A tryptophan lay at the centre of the site on the target, a HEAT repeat domain-containing protein from Micromonosporaceae, surrounded by helices and loops rich in acidic side chains. The binder was an antibody Fv. All structures were computed, and each effect came from comparing predicted interfaces, not from measurement.

Target sequence: MLRNAQGDYARSLKLMRDKDPQLSEDGFHLLTLIAADHIDELIQEYRRDGPHRYWLLELIAGAGSPRAFDVLAEALDHEEESYRSRAEGGLRALDTKEARRLLFERGRRTR

Starting design: VH: QVQLQQSGAELVKPGASVKLSCKASGYNLVLYRIYWVKQRPGQGLEWIGEIHEVLKIRNFNEKFKSKATLTVDKSSSTAYMQLSSLTSEDSAVYYCTRGMALSYWGQGTLVTVSA VL: DIQMTQSPASLSVSVGETVTITCRASENIEDMLAWYQQKQGKSPQLLVYAADDLKDGVPSRFSGSGSGTQYSLKINSLQSEDFGSYYCQHYVRGSWTFGGGTKLEIK

Predicted complex (target, then binder):
Amino acid sequence: MLRNAQGDYARSLKLMRDKDPQLSEDGFHLLTLIAADHIDELIQEYRRDGPHRYWLLELIAGAGSPRAFDVLAEALDHEEESYRSRAEGGLRALDTKEARRLLFERGRRTR
Amino acid sequence: QVQLQQSGAELVKPGASVKLSCKASGYNLVLYRIYWVKQRPGQGLEWIGEIHEVLKIRNFNEKFKSKATLTVDKSSSTAYMQLSSLTSEDSAVYYCTRGMALSYWGQGTLVTVSA
Amino acid sequence: DIQMTQSPASLSVSVGETVTITCRASENIEDMLAWYQQKQGKSPQLLVYAADDLKDGVPSRFSGSGSGTQYSLKINSLQSEDFGSYYCQHYVRGSWTFGGGTKLEIK
């Protein structure tokens, strides 16, 4: 059987985790290009609460996939500002009725 | 070879705005993140914010959210930072830089805000 | 957000001495820590990434160590070209913080 899209994801994720920052940056770039096609895998990896969790959230938020709505909505309540800010950006980029409503209601609550 | 070339020194008045440029060569600017860093004379390094054009990321240090605006022009391969409502506190060298750890740095742009 | 506390703020030392600079993070940064050297009038330059990996071309008298929230940069047998400022910085997430810096001056 083929090591097509799944192999590309696994290889790119391994590269993003490389200690060398040039390789790590390239791995992140490669994942950016395929994030929409692997959104479920990215969400699964994000939920494992591993060392690259924040960077996985950025890939999820940048994928433009409606499948990310629940994860992004959860991240709006994250204790870290960086997570909340990225989730807000991702929801604005989705620009669905659900996302706009959630952001509007959150803006009223947080003032 | 990756290079970041910054615009020249700026002398500006309080209340004005300034737009600093960072021209990238040796790679496709919109596919990689650019960070901006402030350094006042004799002081440390302060992260201002970051931009990733493809991912539509514009994250800022809270201190700079209302001060700085980040943009990218793909056709000229140039990142920009605009600083608004300048005060003497904004007098500093400003760097653009790139990397997961910051491997590539521009040479810096001195901004002097003087009445 | 993650706070980075760097110490000491300055050192006055002689060529040949060994120094250690420390950096503490307010939470686990998972070894995603970098050290930069800045000589006066120049841009910072990356020395160490991933807490303990030297960038190519950096002399072996530099070494990084640590894990979790506690990290160090050690410079053995200082040379005249090593004087300047040193900064730690985490890259574990998008909310970036540099340490306050350490100015290393010749005695």
């Amino acid at each position: 059987m083929l090591r097509n899209a799944q192999g590309d994801y696994a290889r790119s994720l391994k590269l993003m985790r490389d200690k060398d920052p040039q390789l790590s940056e390239d791995g992140f770039h490669l994942l950016t290009l395929i994030a929409a096609d692997h959104i479920d895998e990215l969400i699964q990896e994000y939920r494992r609460d591993g060392p690259h969790r924040y960077w996985l959230l950025e890939l999820i938020a940048g994928a433009g996939s409606p499948r990310a709505f629940d994860v992004l909505a959860e991240a709006l309540d994250h204790e870290e500002e960086s997570y909340r800010s990225r989730a807000e950006g991702g929801l604005r980029a989705l620009d669905t009725k659900e996302a706009r409503r959630l952001l509007f209601e959150r803006g009223r609550r947080t003032r | 070879q990756v290079q970041l070339q910054q615009s020249g020194a700026e002398l500006v008045k309080p209340g004005a705005s300034v737009k600093l440029s960072c021209k990238a060569s040796g790679y496709n600017l919109v596919l990689y993140r650019i960070y901006w860093v402030k350094q006042r004379p004799g002081q440390g390094l302060e992260w201002i914010g970051e931009i990733h054009e493809v991912l539509k990321i514009r994250n800022f240090n809270e201190k700079f959210k209302s001060k700085a605006t980040l943009t990218v022009d793909k056709s000229s391969s140039t990142a920009y930072m605009q600083l608004s409502s300048l005060t003497s506190e904004d007098s500093a060298v400003y760097y653009c830089t790139r990397g997961m750890a910051l491997s590539y740095w521009g040479q810096g742009t001195l901004v002097t805000v003087s009445a | 957000d993650i706070q980075m506390t760097q110490s000491p703020a300055s050192l006055s030392v002689s060529v040949g001495e060994t120094v250690t600079i420390t950096c503490r993070a307010s939470e686990n940064i998972e070894d995603m820590l970098a050290w930069y050297q800045q000589k006066q009038g120049k841009s910072p330059q990356l020395l160490v990434y991933a807490a303990d990996d030297l960038k190519d071309g950096v002399p072996s008298r530099f070494s990084g160590s640590g894990s979790g929230t506690q990290y160090s940069l050690k410079i053995n047998s200082l040379q005249s070209e090593d004087f300047g400022s040193y900064y730690c910085q985490h890259y574990v997430r998008g909310s970036w913080t540099f340490g306050g810096g350490t100015k290393l001056e010749i005695k």

Numbering is sequential along each chain; binder residues carry the label VH or VL, and unlabelled residues belong to the target. At the start, VH Arg33, VH Met100 and VL Tyr91 converged on Trp55. VH also covered the helix bearing Glu25 and Asp26, while VL reached the loops around Lys19 and Glu80.

The first design carried VH Y32H in CDR-H1, a replacement that was expected to hurt. The tyrosine had rested against Glu25 and His29 and hydrogen-bonded to Asp26. Histidine kept the His29 contact and bonded to Glu25, and VH Asn59 gained a hydrogen bond to Arg86. The shorter side chain no longer engaged Asp26, which may account for the loss.

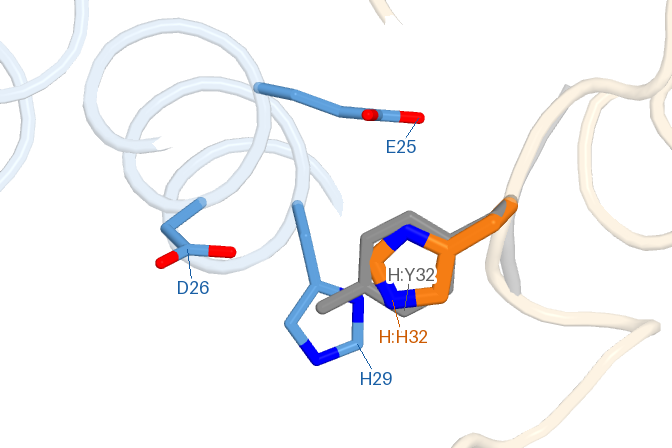
VH Y32H beside Glu25, Asp26 and His29, with the old side chain in gray, the new one in orange and target residues in blue. Throughout, dashed lines are the polar contacts of just the one model drawn; the text follows the consensus of the predictions, so the two can differ.

VH V54S in CDR-H2 made no appreciable difference to the prediction. Valine had touched the target's Thr32, whereas the small, polar serine found no lasting partner. That nonpolar contact apparently contributed little, and the starting design remained the running best.

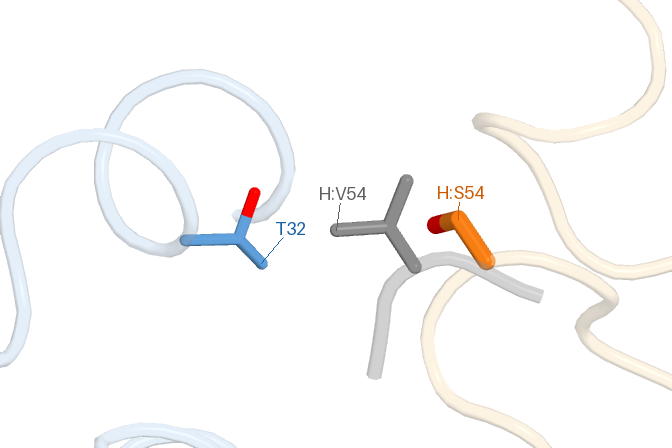
VH V54S near the target's Thr32.

With VH R33A in CDR-H1, the expectation was that the replacement would hurt badly. Arginine had lain against Trp55 and formed a salt bridge with Glu58, and alanine did neither. The backbone hydrogen bond between VL Tyr91 and Trp55 also disappeared, as did the contact of VL Arg93 with Tyr54. A long, positive side chain probably suited this spot because it could meet an aromatic ring and a carboxylate at once.

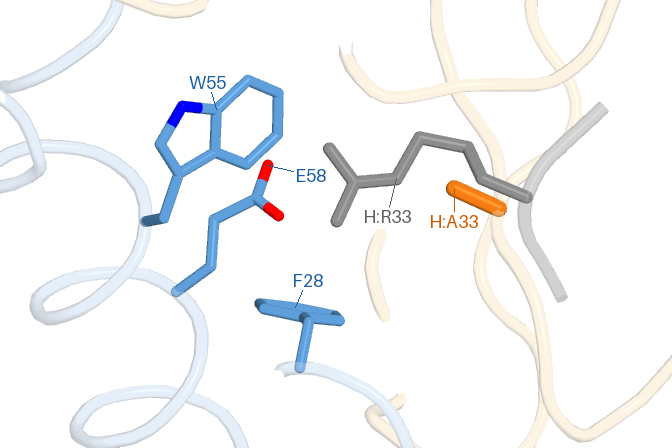
VH R33A with Phe28, Trp55 and Glu58.

VL S95R in CDR-L3 was expected neither to help nor to hurt. Serine had only grazed Ser82, and arginine settled against it. VL Trp96 gained contact with Trp55 while VL Glu30 left Pro51, so the changes may have cancelled out. The replacement was not kept.

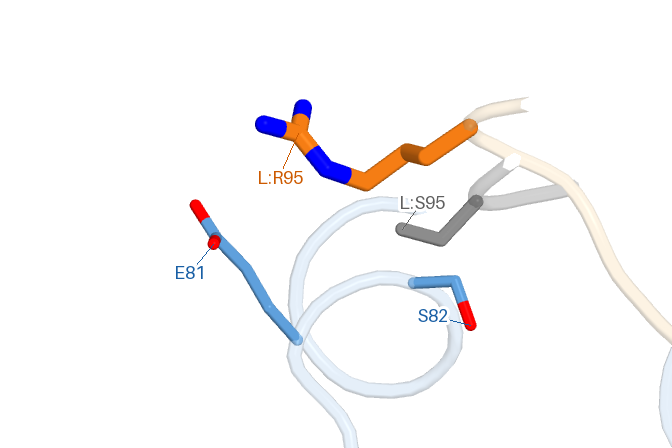
VL S95R beside Glu81 and Ser82.

The design with VL D52N in CDR-L2 came out level with the running best. Exchanging the acid for its neutral amide removed a salt bridge to Lys19 and left no stable contact. The bridge seemed dispensable, perhaps because VL Asp53 paired with the same lysine.

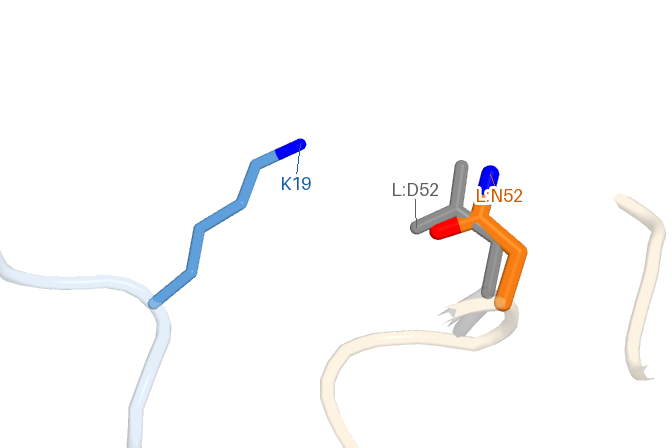
VL D52N near Lys19.

VL R93D, a charge reversal in CDR-L3, was expected to help, and this design became the running best. Arginine had contacted Tyr54 and formed a salt bridge with Glu80. Aspartate stayed against Tyr54 and added packing and a hydrogen bond at Ser82. It also placed a negative charge near Glu80, and VL Glu27 now lay near Glu79. The fit of the shorter side chain may have outweighed these repulsions, but the contacts did not fully explain the gain.

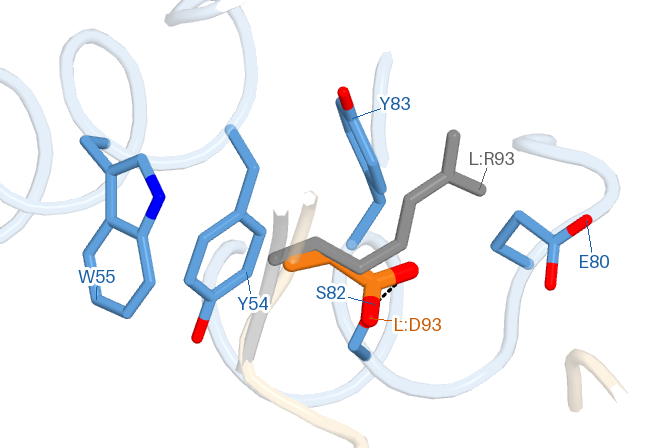
VL R93D among Tyr54, Trp55, Glu80, Ser82 and Tyr83.

On that background, VL Y49R/D93M combined a framework replacement with one in CDR-L3, and the pair was expected to hurt. VL Tyr49 had covered Lys19, Asp20 and Pro21; arginine retained Pro21 and formed a salt bridge with Asp20. Methionine lay against Tyr54 and Trp55 but gave up the bond to Ser82. The binder shifted, gaining contacts that included a salt bridge from VH Lys65 to Glu81, while VH Tyr32 lost its hold on Glu25, Asp26 and His29. This design alone could not apportion the loss between the replacements.

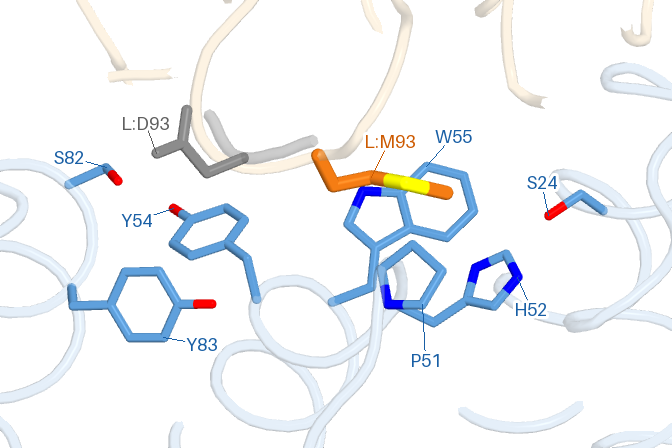
VL D93M with nearby target residues, including Tyr54, Trp55 and Ser82.

Made alone, with VL Asp93 retained, VL Y49R was expected to hurt severely. Arginine again traded the broad aromatic contact for a salt bridge to Asp20 and a contact with Pro21, and the binder again moved. Despite new interactions with Tyr54 and Glu81, VH Arg98 lost its salt bridge to Glu25 and VH Tyr32 left His29. The arginine was thus sufficient for a large loss, which the methionine in the preceding design may have softened.

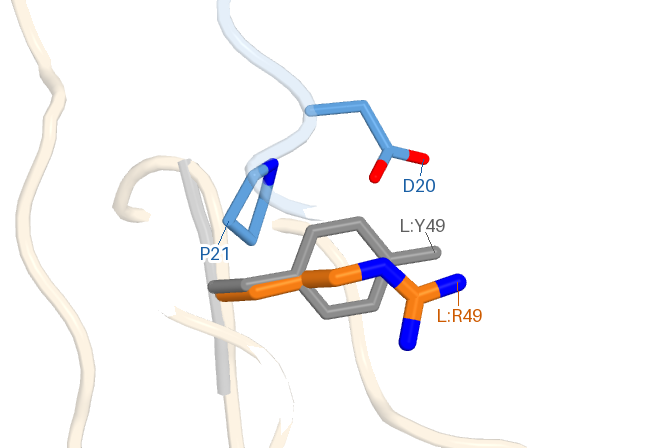
VL Y49R near Asp20 and Pro21, with the old binder superimposed on the new pose.

VH R33F/S103D, in CDR-H1 and CDR-H3, was expected to hurt greatly. The arginine had engaged Trp55 and Glu58, and the serine had touched Gln22. The variant could not be placed reliably on the target, so its contacts were unknown. Removing the positive partner of Glu58 was a plausible cause, in keeping with VH R33A, although the added aspartate could also have contributed.

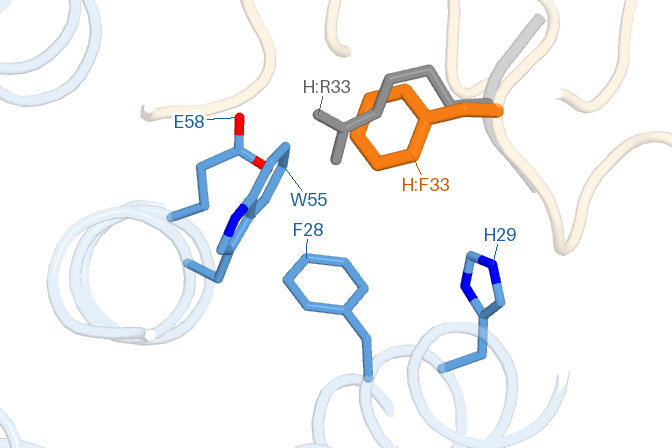
VH R33F with Phe28, His29, Trp55 and Glu58, the variant overlaid on the earlier design's pose.

VH S103N by itself left the prediction essentially unchanged. Asparagine only brushed Gln22, where serine had made a fuller contact. This suggested a tolerant position, though it did not show how a negative charge would fare there.

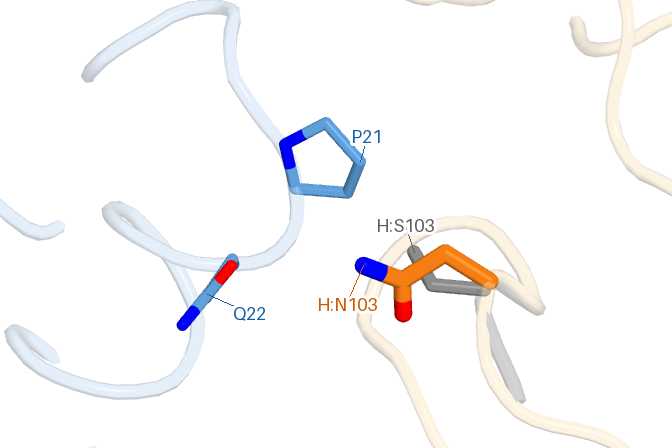
VH S103N beside Pro21 and Gln22.

In CDR-H2, VH N59Y was expected to help, and it joined VL R93D in the running best. Asparagine had been hydrogen-bonded to Arg86. Tyrosine instead bonded to Glu81 and leaned on Ser85, while VL Asp93 lost its contacts with Ser82. The larger aromatic side chain probably covered this helix better while still offering a polar tip.

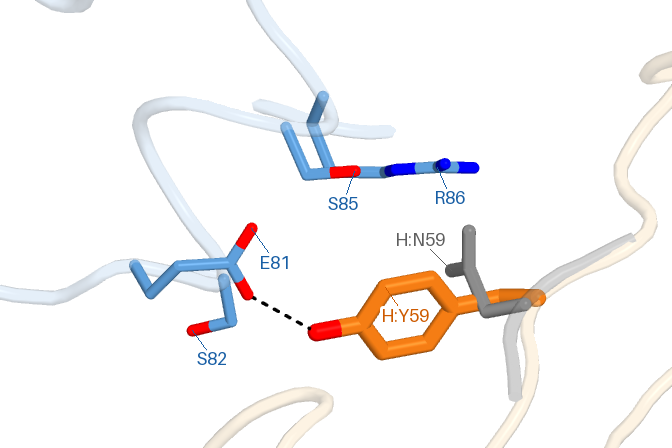
VH N59Y with Glu81, Ser82, Ser85 and Arg86.

VL Y49R was then made in the design containing VH Tyr59, where it was expected to hurt heavily. Arginine contacted Asp20 and Pro21 and formed its salt bridge, but did not cover Lys19 as tyrosine had. VH Met100 exchanged Pro21 for Phe28, and VH Arg98 no longer lay against Glu25. New contacts from VL Asp52 to Lys19 and VL Tyr91 to Pro21 did not compensate, suggesting that the tyrosine also helped to seat CDR-H3.

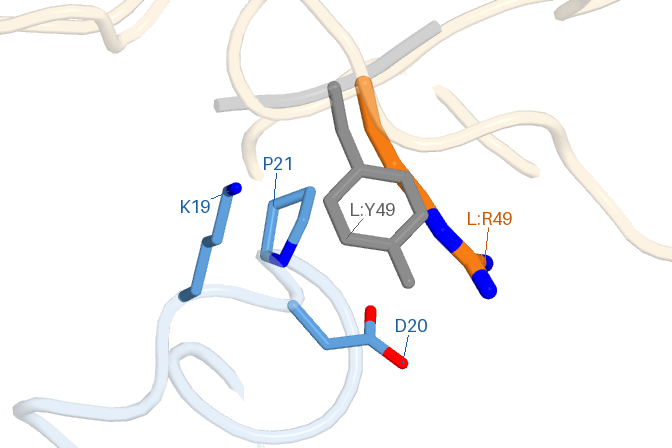
VL Y49R facing Lys19, Asp20 and Pro21.

Together, VH Y32R/VL E27N, in CDR-H1 and CDR-L1, were expected to help, and both were carried forward. Arginine preserved the tyrosine's contact with His29 and formed salt bridges with both Glu25 and Asp26. Asparagine replaced a repulsion from Glu80 with a hydrogen bond. VH Leu55 gained contact with Gly62 and VH Met100 with Phe28, while VH Tyr59 lost its bond to Glu81. Each replacement plausibly improved the match to an acidic surface, but neither was tested alone.

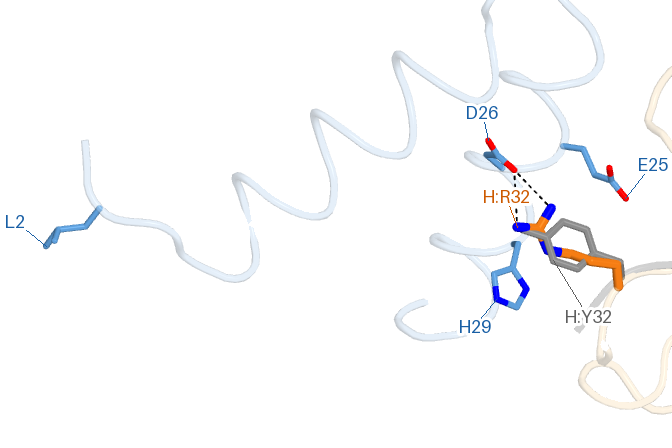
VH Y32R with nearby target residues, including Glu25, Asp26 and His29.

Against this running best, VH M100W in CDR-H3 was expected to hurt. Methionine had fitted among Pro21, Ser24, Phe28 and Trp55. Tryptophan left Pro21 but reached His52 and Glu25, making a backbone hydrogen bond to the latter. Although further contacts appeared elsewhere, VH Arg32 lost its salt bridge to Glu25, VH Arg98 its packing there, and VL Glu30 its contact with Pro51. The rigid, bulky ring may have disturbed neighbours that the flexible methionine accommodated.

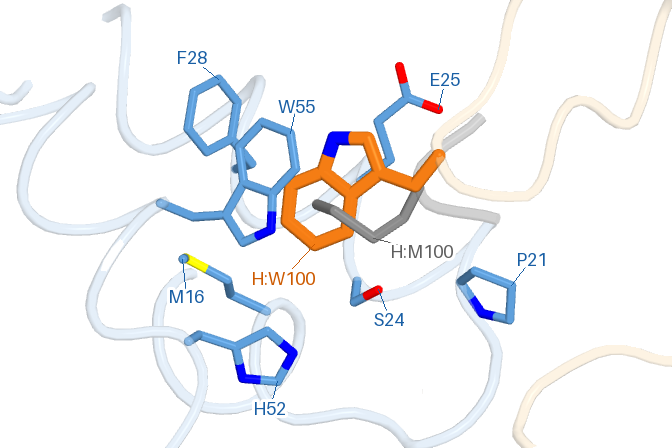
VH M100W amid target residues including Pro21, Ser24, Glu25, Phe28, His52 and Trp55.

Introduced into the running best that now held VH Arg32 and VL Asn27, VL Y49R was expected to hurt by a wide margin. Arginine once more paired with Asp20 and abandoned Lys19. VH Met100 lost Pro21, VH Arg98 its packing on Glu25, and VH Leu55 its contact with Gly62, despite gains elsewhere at Lys19, Pro21 and Gln22. The recurrence across backgrounds suggested that a flat ring served this loop better than an added charge pair.

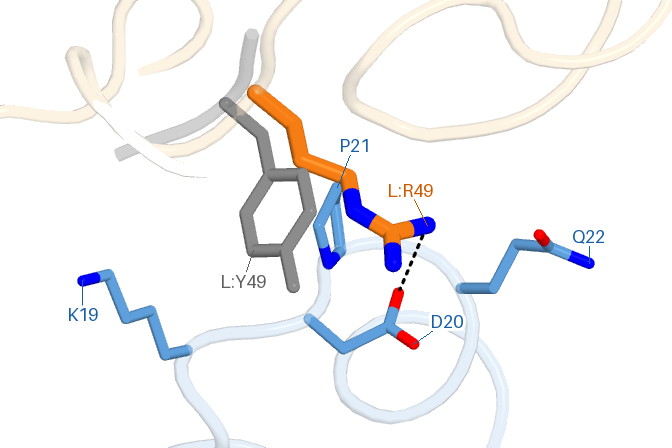
VL Y49R with Lys19, Asp20, Pro21 and Gln22.

VL Y91N in CDR-L3 was expected to hurt substantially. The backbone hydrogen bond to Trp55 persisted and no other contact changed, so the contacts did not explain the result. The ring may have supported the binder's own loops.

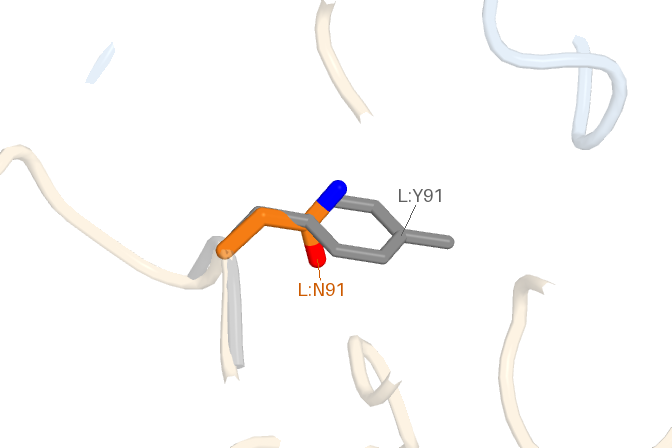
VL Y91N, with no target residue near enough to be drawn.

For VL E30Y in CDR-L1, the expected effect was neutral. Tyrosine kept the contact with Pro51 but gave up the glutamate's salt bridge to Arg53, while VL Val92 gained a backbone hydrogen bond to Trp55. The exchange appeared even, and the glutamate stayed.

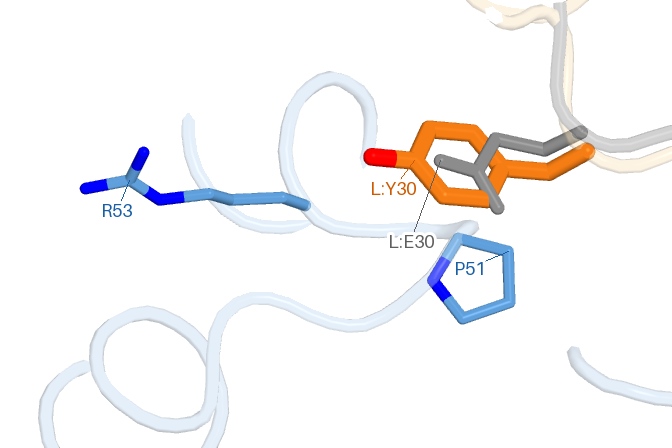
VL E30Y beside Pro51 and Arg53.

The best design overall carried VH Y32R/N59Y and VL E27N/R93D. Its interface was modelled with confidence, and the replacements together were expected to help greatly relative to the start.

Final design: VH: QVQLQQSGAELVKPGASVKLSCKASGYNLVLRRIYWVKQRPGQGLEWIGEIHEVLKIRYFNEKFKSKATLTVDKSSSTAYMQLSSLTSEDSAVYYCTRGMALSYWGQGTLVTVSA VL: DIQMTQSPASLSVSVGETVTITCRASNNIEDMLAWYQQKQGKSPQLLVYAADDLKDGVPSRFSGSGSGTQYSLKINSLQSEDFGSYYCQHYVDGSWTFGGGTKLEIK

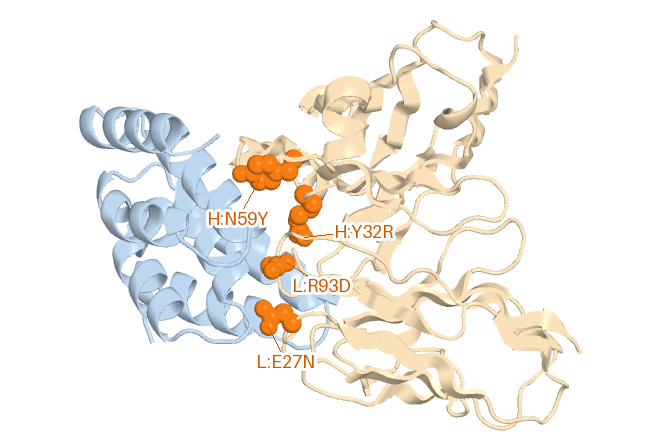
The final complex, with the target in pale blue, the binder in pale orange and the side chains that differ from the start as orange spheres.

The predictions favored a binder that met the target's acidic helices with arginines and covered the nonpolar patch between them. VH Arg33 paired with Glu58, VH Arg98 with Glu25, and VH Arg32 with Glu25 and Asp26, although the benefit of the last was seen only together with a neutral VL Asn27 beside Glu80. A flexible methionine at VH 100 suited the space between Pro21, Phe28 and Trp55, with VH Leu55 covering the adjoining surface. Tyrosines were preferred at VL 49 over the Lys19 loop, at VL 91 by Trp55, and at VH 59, which finally rested on Arg86. At VL 93, a short aspartate able to bond to Ser82 was favored over arginine despite the nearby Glu80.

VH 54 and 103 and VL 30, 52 and 95 each tolerated the single replacement tried there. The predictions argued against removing VH Arg33, enlarging VH Met100 to tryptophan, reducing VL Tyr91 to asparagine, or giving up the ring of VL Tyr49 for an arginine salt bridge.